# Nanobody substitutions at the surface of an Aeromicrobium ASCH domain

The nanobody covered a largely helical surface of an ASCH domain-containing protein from Aeromicrobium, where acidic side chains lay beside arginines and a small hydrophobic patch. All structures and binding outcomes described here were computed, and none was measured in an experiment.

Target sequence: MTFTLRAGDRVMVNGRLRNVTALDAVWAPRVRDRLVELARVRSTTTYGALKEDLGLPHPANGFGRILDLVAEDCRRRQEPRLDALVVTVEHDEVGAGHGEGAAAQREKVYAHWV

Starting nanobody: QVQLQESGGGLVQAGGSLRVSCAASGRVLSASRVAWFRQAPGKEREFLAAMTYSGRTYYGDSVRGRFTISRDYAKNSVDLQLDGLRPEDTAVYYCAAGFNGFDAADPSRYNYWGQGTQVTVSS

In silico complex, binder last:
């Protein structure tokens, strides 16, 4: 499965310019694939769980960029945003699965992948 | 959807062994953690062991060295080998699965639970 973003790409996501690094190009597809697995069982996750599950080298302050890249990949594929599955919990401050509309976005993700 | 089913419980003499299995009709191996707990009458649910998505294992203090958690890829199950059983190990043994990062020993952090399988150890 080919991730639509490559090392060296420059993309605008949420008003921020993101340069896709070589490390991003390795890990963003893996995060996407894990989120697809979770979508198929109608689950959510957190940064901490993804880091533990996958062995992510990115610290919390660098993980937001990975979620942005996954969201842009979803947009290019005309798929619902998989990053909505990454929720915040007490003691874990990174995620896109909170706020208004997040639950509705998760239902679109589940409808797509289940 | 994850649905969990325990099997392998029964009656065994002290010092004996049993293997309990946790099979799923869904993608249980996609869980961040699969764990075994037990509950004896009148006691709180006790953490026994967990296996993470990456394959790490964690054990409760009371069972470390006697119980072994493992995957059985042929059965698509997470099993707990119970060795050196004692009468105080008598309980209902529960399988649980959780998909978020959390404390493996906290039962409130698990989203899916099986019905339990009875293990009875006679002396």
């Amino acid at each position: 499965m080919t991730f639509t973003l490559r090392a060296g790409d420059r993309v605008m996501v949420n008003g921020r310019l993101r340069n896709v690094t070589a490390l991003d190009a390795v890990w963003a597809p893996r995060v996407r694939d894990r989120l697809v697995e979770l979508a198929r069982v109608r689950s959510t996750t957190t940064y901490g769980a993804l880091k533990e599950d996958l062995g992510l080298p990115h610290p919390a302050n660098g993980f937001g960029r990975i979620l942005d890249l996954v969201a842009e990949d979803c947009r290019r594929r005309q798929e619902p945003r998989l990053d909505a599955l990454v929720v915040t919990v007490e003691h874990d401050e990174v995620g896109a699965g909170h706020g208004e509309g997040a639950a509705a976005q998760r239902e679109k993700v589940y409808a797509h992948w289940v | 959807q994850v649905q969990l089913q325990e099997s392998g419980g029964g009656l065994v003499q002290a010092g004996g062994s049993l293997r309990v299995s946790c099979a799923a009709s869904g993608r249980v191996l996609s869980a961040s953690r699969v764990a075994w707990f037990r509950q004896a009458p009148g006691k709180e649910r006790e953490f026994l062991a967990a296996m993470t998505y990456s394959g790490r294992t964690y054990y409760g203090d009371s069972v470390r060295g006697r119980f072994t958690i493992s995957r059985d890829y042929a059965k698509n199950s997470v099993d707990l080998q119970l060795d050196g059983l004692r009468p105080e190990d008598t309980a209902v043994y529960y399988c649980a699965a959780g998909f978020n990062g959390f404390d493996a020993a906290d039962p409130s952090r698990y989203n899916y639970w099986g019905q339990g399988t009875q293990v009875t150890v006679s002396s």

Residues are numbered sequentially along each chain, not by an antibody scheme. In the starting model, binder R33 formed a salt bridge with target E52, and binder Y53 hydrogen-bonded to target E37. Binder V2 and F99 both rested on target V41. Every substitution was in the binder, and each step was built on the running best, initially the starting design.

## Step 1: S32R+N100R

S32, in CDR1, hydrogen-bonded to target D53, while N100, in CDR3, only grazed target T44, T45 and T46. Compared with the running best, S32R+N100R was predicted to bind better, and it was carried forward.

R32 formed salt bridges with target E52 and D53 and lay against target A49, whereas R100 found no stable partner. Elsewhere, binder F102 gained contact with target E52 and binder R109 paired with target D92, while binder R27 and F99 lost their packing on target R40 and L38, respectively. A long cationic side chain reaching two carboxylates plausibly explained the gain, although S32R was not tested alone.

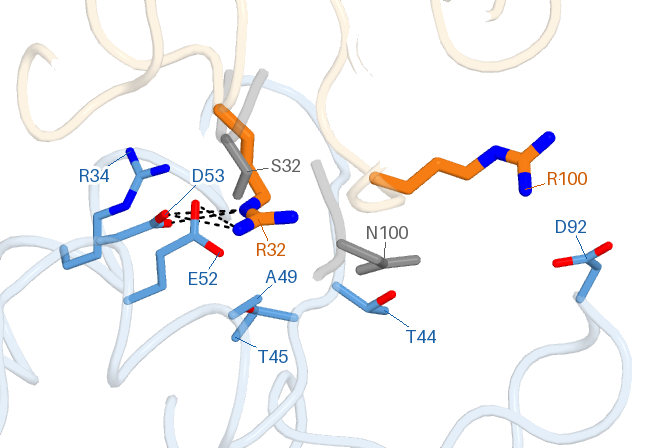
S32R+N100R near target A49, E52, D53 and T44, with old side chains in gray, new ones in orange and target residues in blue. These views use one predicted model apiece and draw its polar contacts as dashes; the description keeps to bonds found in a majority of the models.

## Step 2: S30T+R109H

S30, in CDR1, made a backbone hydrogen bond to target R34 and lay against target E37. R109, in CDR3, formed a salt bridge with target D92. Predicted binding went up with S30T+R109H, which became the running best.

T30 kept both contacts of the serine, and H109 had no lasting partner. Binder R27 regained its packing on target R40, and binder F102 left target E52. These changes did not clearly explain the improvement.

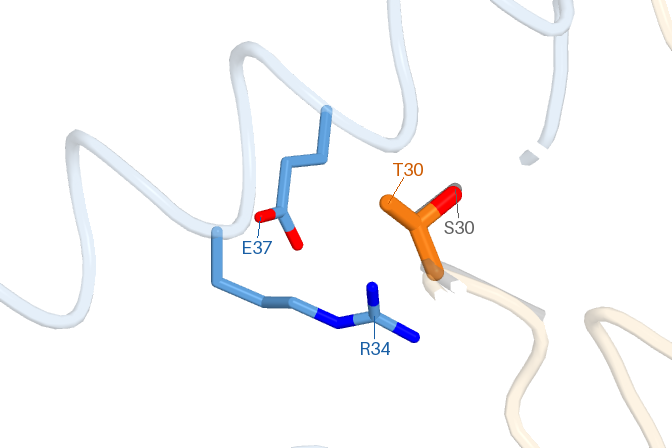
S30T beside target R34 and E37.

## Step 3: T30K+R32Y

T30 contacted target R34 and E37, and R32 bridged target E52 and D53. The effect of T30K+R32Y on predicted binding was strongly detrimental, and the pair was discarded.

The variant could not be placed reliably on the target. Tyrosine cannot form arginine's salt bridges, and lysine may have been too long for position 30, so either could have contributed.

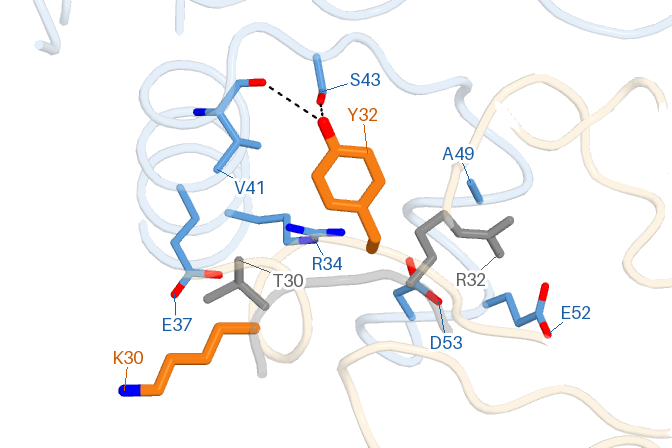
T30K+R32Y with target R34, E37, E52 and D53.

## Step 4: T30S+R32A+R100N

T30 and R32 held the same contacts as before. In the running best, R100 now hydrogen-bonded to target T44 and formed a salt bridge with target D92. T30S+R32A+R100N pushed predicted binding far downward and was not kept.

No dependable binding mode emerged. Positions 30 and 100 had merely returned to their starting residues, which cast suspicion on A32, a side chain offering neither arginine's charge nor serine's hydroxyl.

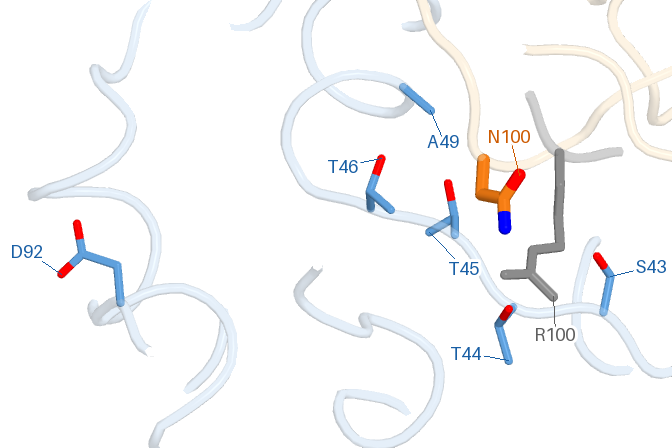
R100N near target T44, T46 and D92.

## Step 5: R32E+Y53K+R100W

R32 paired with target E52 and D53, and R100 with target T44 and D92. Binder Y53, in CDR2, lay across target R34, E37 and D53 and hydrogen-bonded to E37. R32E+Y53K+R100W was predicted to be much worse than the running best and was dropped.

Its position on the target was uncertain. Glutamate beside two target carboxylates would probably be repelled, but the other substitutions also removed side chains that had made contacts.

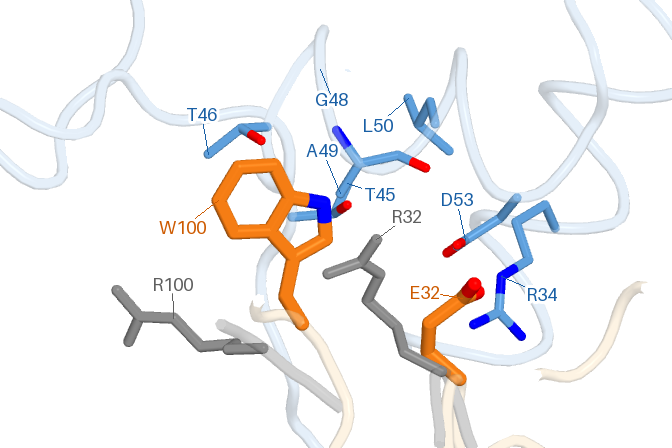
R32E+R100W, laid onto the earlier design's pose, with target R34, T46, A49 and D53.

## Step 6: Y53F+S54D

Y53 contacted target R34, E37 and D53, while its CDR2 neighbor S54 only brushed target E52 and D53. For Y53F+S54D, predicted binding was sharply down, leaving the running best unchanged.

The modelled complex was unreliable. Phenylalanine kept the ring but lacked the hydroxyl that bonded to target E37, and aspartate added negative charge near an acidic patch. The two possible costs could not be separated.

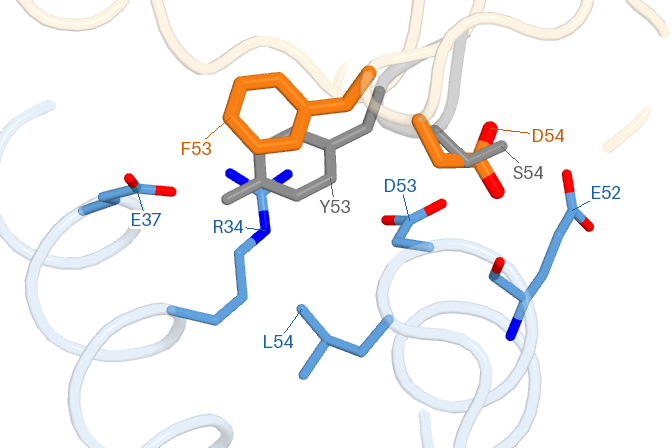
Y53F+S54D, laid onto the earlier design's pose, with target R34, E37, E52 and D53.

## Step 7: R27K+Y53G+S54Q

R27, in CDR1, lay against target R40 and V41 and hydrogen-bonded to the R40 backbone, despite the like charges. Y53 spanned target R34, E37 and D53, with S54 at the margin. The predicted effect of R27K+Y53G+S54Q was highly unfavorable, and it was set aside.

No clear docking arrangement was found. Glycine removed the whole tyrosine side chain, probably a greater disruption than either accompanying substitution.

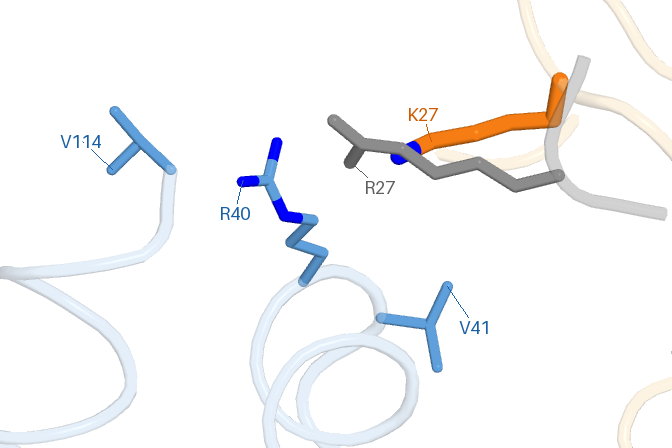
R27K, laid onto the earlier design's pose, beside target R40 and V41.

## Step 8: R32L+Y53D+Y112M

Binder R32 and Y53 both contacted target D53, among other partners, and Y112, in CDR3, lightly touched target V41. R32L+Y53D+Y112M drove predicted binding steeply downward and was rejected.

The model did not settle on an interface. Leucine removed a positive charge and aspartate added a negative one, a likely mismatch with target E37, E52 and D53.

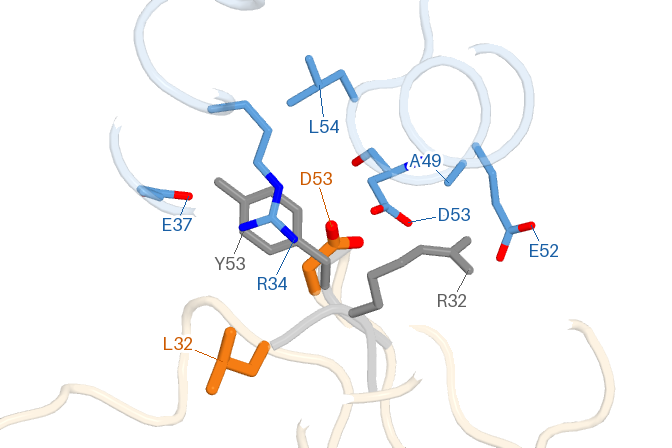
R32L+Y53D, laid onto the earlier design's pose, with target R34, E37, E52 and D53.

## Step 9: R27W+Y53N+F102Y

R27 contacted target R40 and V41, Y53 bonded to target E37, and F102, in CDR3, rested on target G48 and A49. Relative to the running best, R27W+Y53N+F102Y was predicted to bind far less well, so it was not retained.

Its placement was too uncertain to assign contacts. Asparagine can donate hydrogen bonds but lacks tyrosine's reach and flat surface, while the two bulkier replacements may also have fitted poorly.

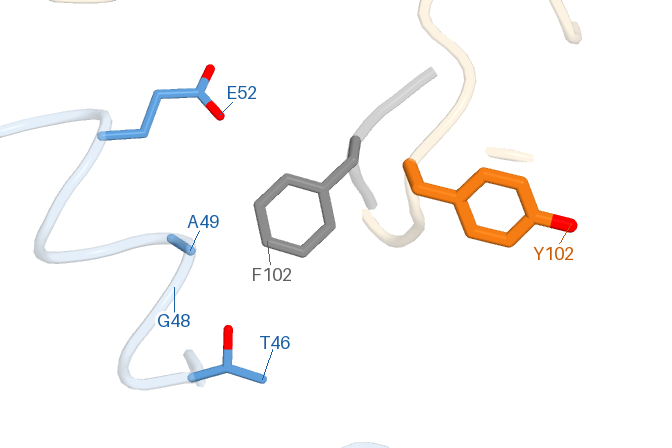
F102Y, laid onto the earlier design's pose, near target T46, G48, A49 and E52.

## Step 10: F99E+F102Q

These CDR3 phenylalanines lay on separate sites, F99 on target V41 and S43, and F102 on target G48 and A49. Predicted binding was far down for F99E+F102Q, and the running best stood.

The binder shifted. E99 made a backbone hydrogen bond with target S43, and Q102 moved against target V89. Binder S54 gained a hydrogen bond to target E52, but binder R32 lost both salt bridges and came to lie on target T45. The two rings had probably helped hold the orientation that those salt bridges required.

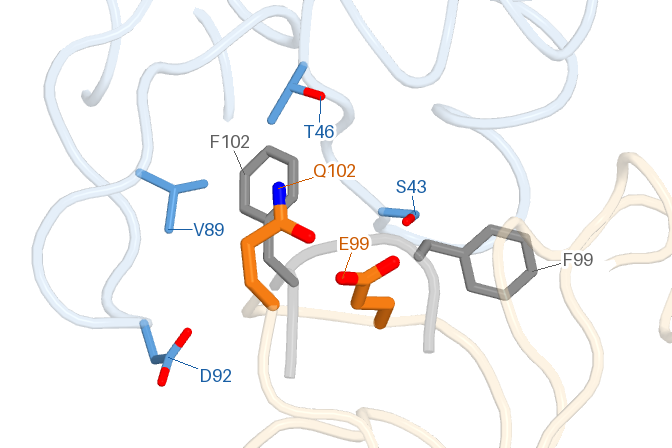
F99E+F102Q, with the old binder laid onto the new pose, near target S43, T46 and V89.

## Step 11: Y53L+R100K+F102H

Y53 covered target R34, E37 and D53, R100 reached target T44 and D92, and F102 sat on target G48 and A49. Y53L+R100K+F102H had a severely detrimental effect on predicted binding and was abandoned.

No trustworthy complex resulted. Each replacement kept some of the original chemistry, but leucine lacked the hydroxyl, lysine offered fewer hydrogen-bond donors and histidine was more polar. These losses may have added up.

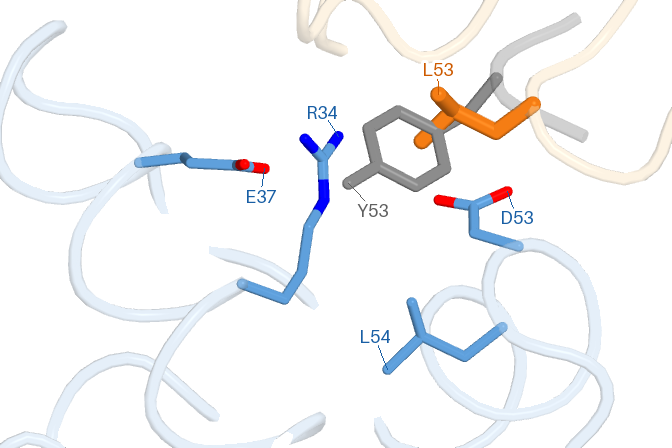
Y53L with target R34, E37, D53 and L54.

## Step 12: V28I+G98N+F99W

Neither V28, in CDR1, nor G98, in CDR3, was in stable contact with the target. F99 lay on target V41 and S43. V28I+G98N+F99W moved predicted binding upward and became the running best.

W99 packed against target L38 and V41, while I28 and N98 still had no regular partner. Binder R32 also came close to the like-charged target R34. The larger indole probably covered the hydrophobic patch better, although the other two substitutions could have helped by shaping the loops.

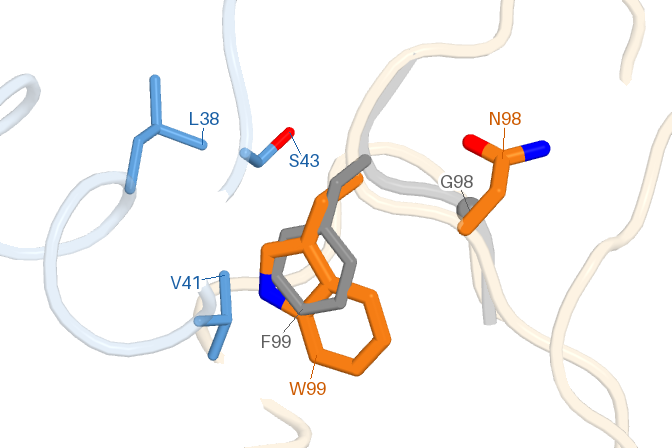
G98N+F99W near target L38, V41 and S43.

## Step 13: R27Q+Y53L+R100K

In the new running best, R27 lay on target V41 and R100 hydrogen-bonded to target T44. Y53 still contacted target R34, E37 and D53. R27Q+Y53L+R100K was computed to be far worse and was not adopted.

Q27 kept the contact with target V41. L53 still lay on target R34 and D53 but no longer engaged target E37, and K100 only skimmed target S43 and T44. The two lost hydrogen bonds were a plausible cause.

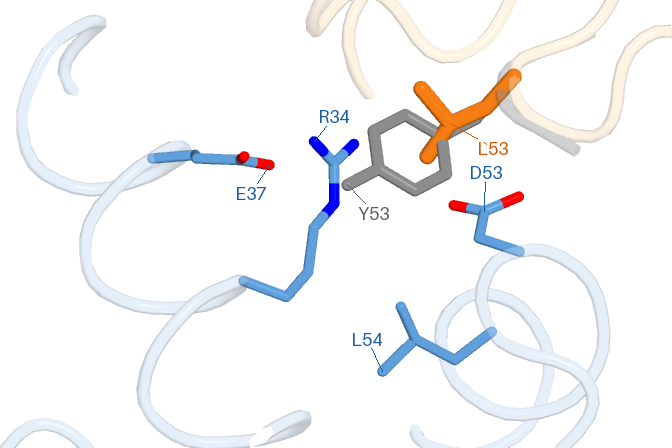
Y53L beside target R34, E37 and D53.

## Step 14: R32S+W99F+R100N

R32 bridged target E52 and D53, W99 covered target L38 and V41, and R100 bonded to target T44. With R32S+W99F+R100N, which restored three starting residues, predicted binding fell steeply, and the variant was dropped.

S32 hydrogen-bonded to target R34 and D53, and F99 lay on target L38, V41 and S43. N100 made only glancing contacts, and binder F102 left target A49. Neutral hydrogen bonds seemed a poor exchange for salt bridges, but the three reversions were not separated.

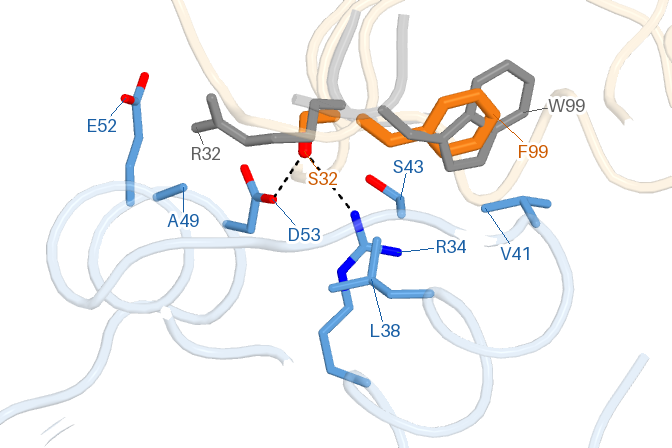
R32S+W99F with target R34, L38, V41, E52 and D53.

## Step 15: A31R+Y53V+W99Y

A31, in CDR1, only grazed target R34. Y53 contacted target R34, E37 and D53, and W99 lay on target L38 and V41. The effect of A31R+Y53V+W99Y on modelled binding was strongly unfavorable, so the running best remained.

The variant had no well-defined position on the target. The new arginine may have been repelled by target R34, valine could not supply tyrosine's hydrogen bond, and Y99 brought a hydroxyl toward a nonpolar patch.

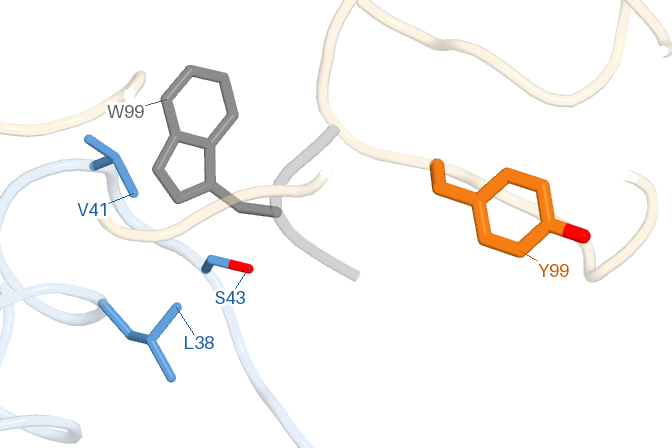
W99Y, laid onto the earlier design's pose, with target L38, V41 and S43.

## Step 16: T30K+F102M

T30 made a backbone hydrogen bond to target R34 and lay against target E37, while F102 rested on target A49. T30K+F102M sent predicted binding far downward and was discarded.

K30 kept both contacts and added a salt bridge with target E37. However, binder Y53 lost its packing on that glutamate, and M102 found no stable partner. The new ion pair apparently did not compensate for the lost packing.

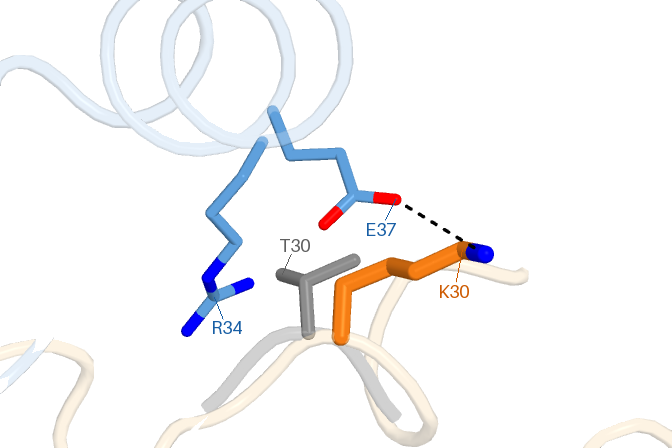
T30K beside target R34 and E37.

## The resulting design

The best design overall came from step 12 and carried V28I+S30T+S32R+G98N+F99W+N100R+R109H. It was predicted to bind far better than the starting nanobody, with moderate confidence in the modelled interface.

Final nanobody: QVQLQESGGGLVQAGGSLRVSCAASGRILTARRVAWFRQAPGKEREFLAAMTYSGRTYYGDSVRGRFTISRDYAKNSVDLQLDGLRPEDTAVYYCAANWRGFDAADPSHYNYWGQGTQVTVSS

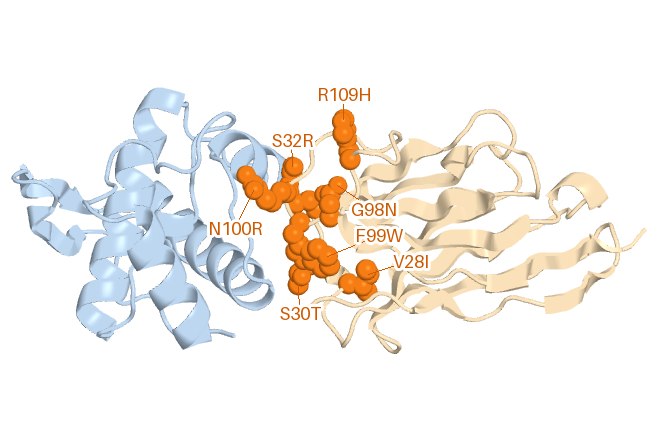
The whole final complex, with the target in pale blue, the binder in pale orange and side chains that differ from the start as orange spheres.

## What the predictions favored at this site

The predictions favored positive charge against target E52 and D53, supplied by binder R32 and supported by binder R33 at E52. At binder position 53 they favored tyrosine, with its ring across target R34 and D53 and its hydroxyl bonded to target E37. Every variant replacing R32 or Y53 was predicted to be far worse, though each carried other substitutions too.

In CDR3, the preferred side chains were a large aromatic at 99, ideally tryptophan, over target L38 and V41, phenylalanine at 102 on target A49, and arginine at 100 reaching target T44. A small residue such as threonine suited binder position 30, where the backbone bonded to target R34.

The predictions argued against acidic residues at binder positions 32, 53 and 54, against exchanging the CDR3 rings for polar side chains, and against lysine at 30, even when it formed a salt bridge. Because substitutions were always made in groups, each of these preferences remained an inference.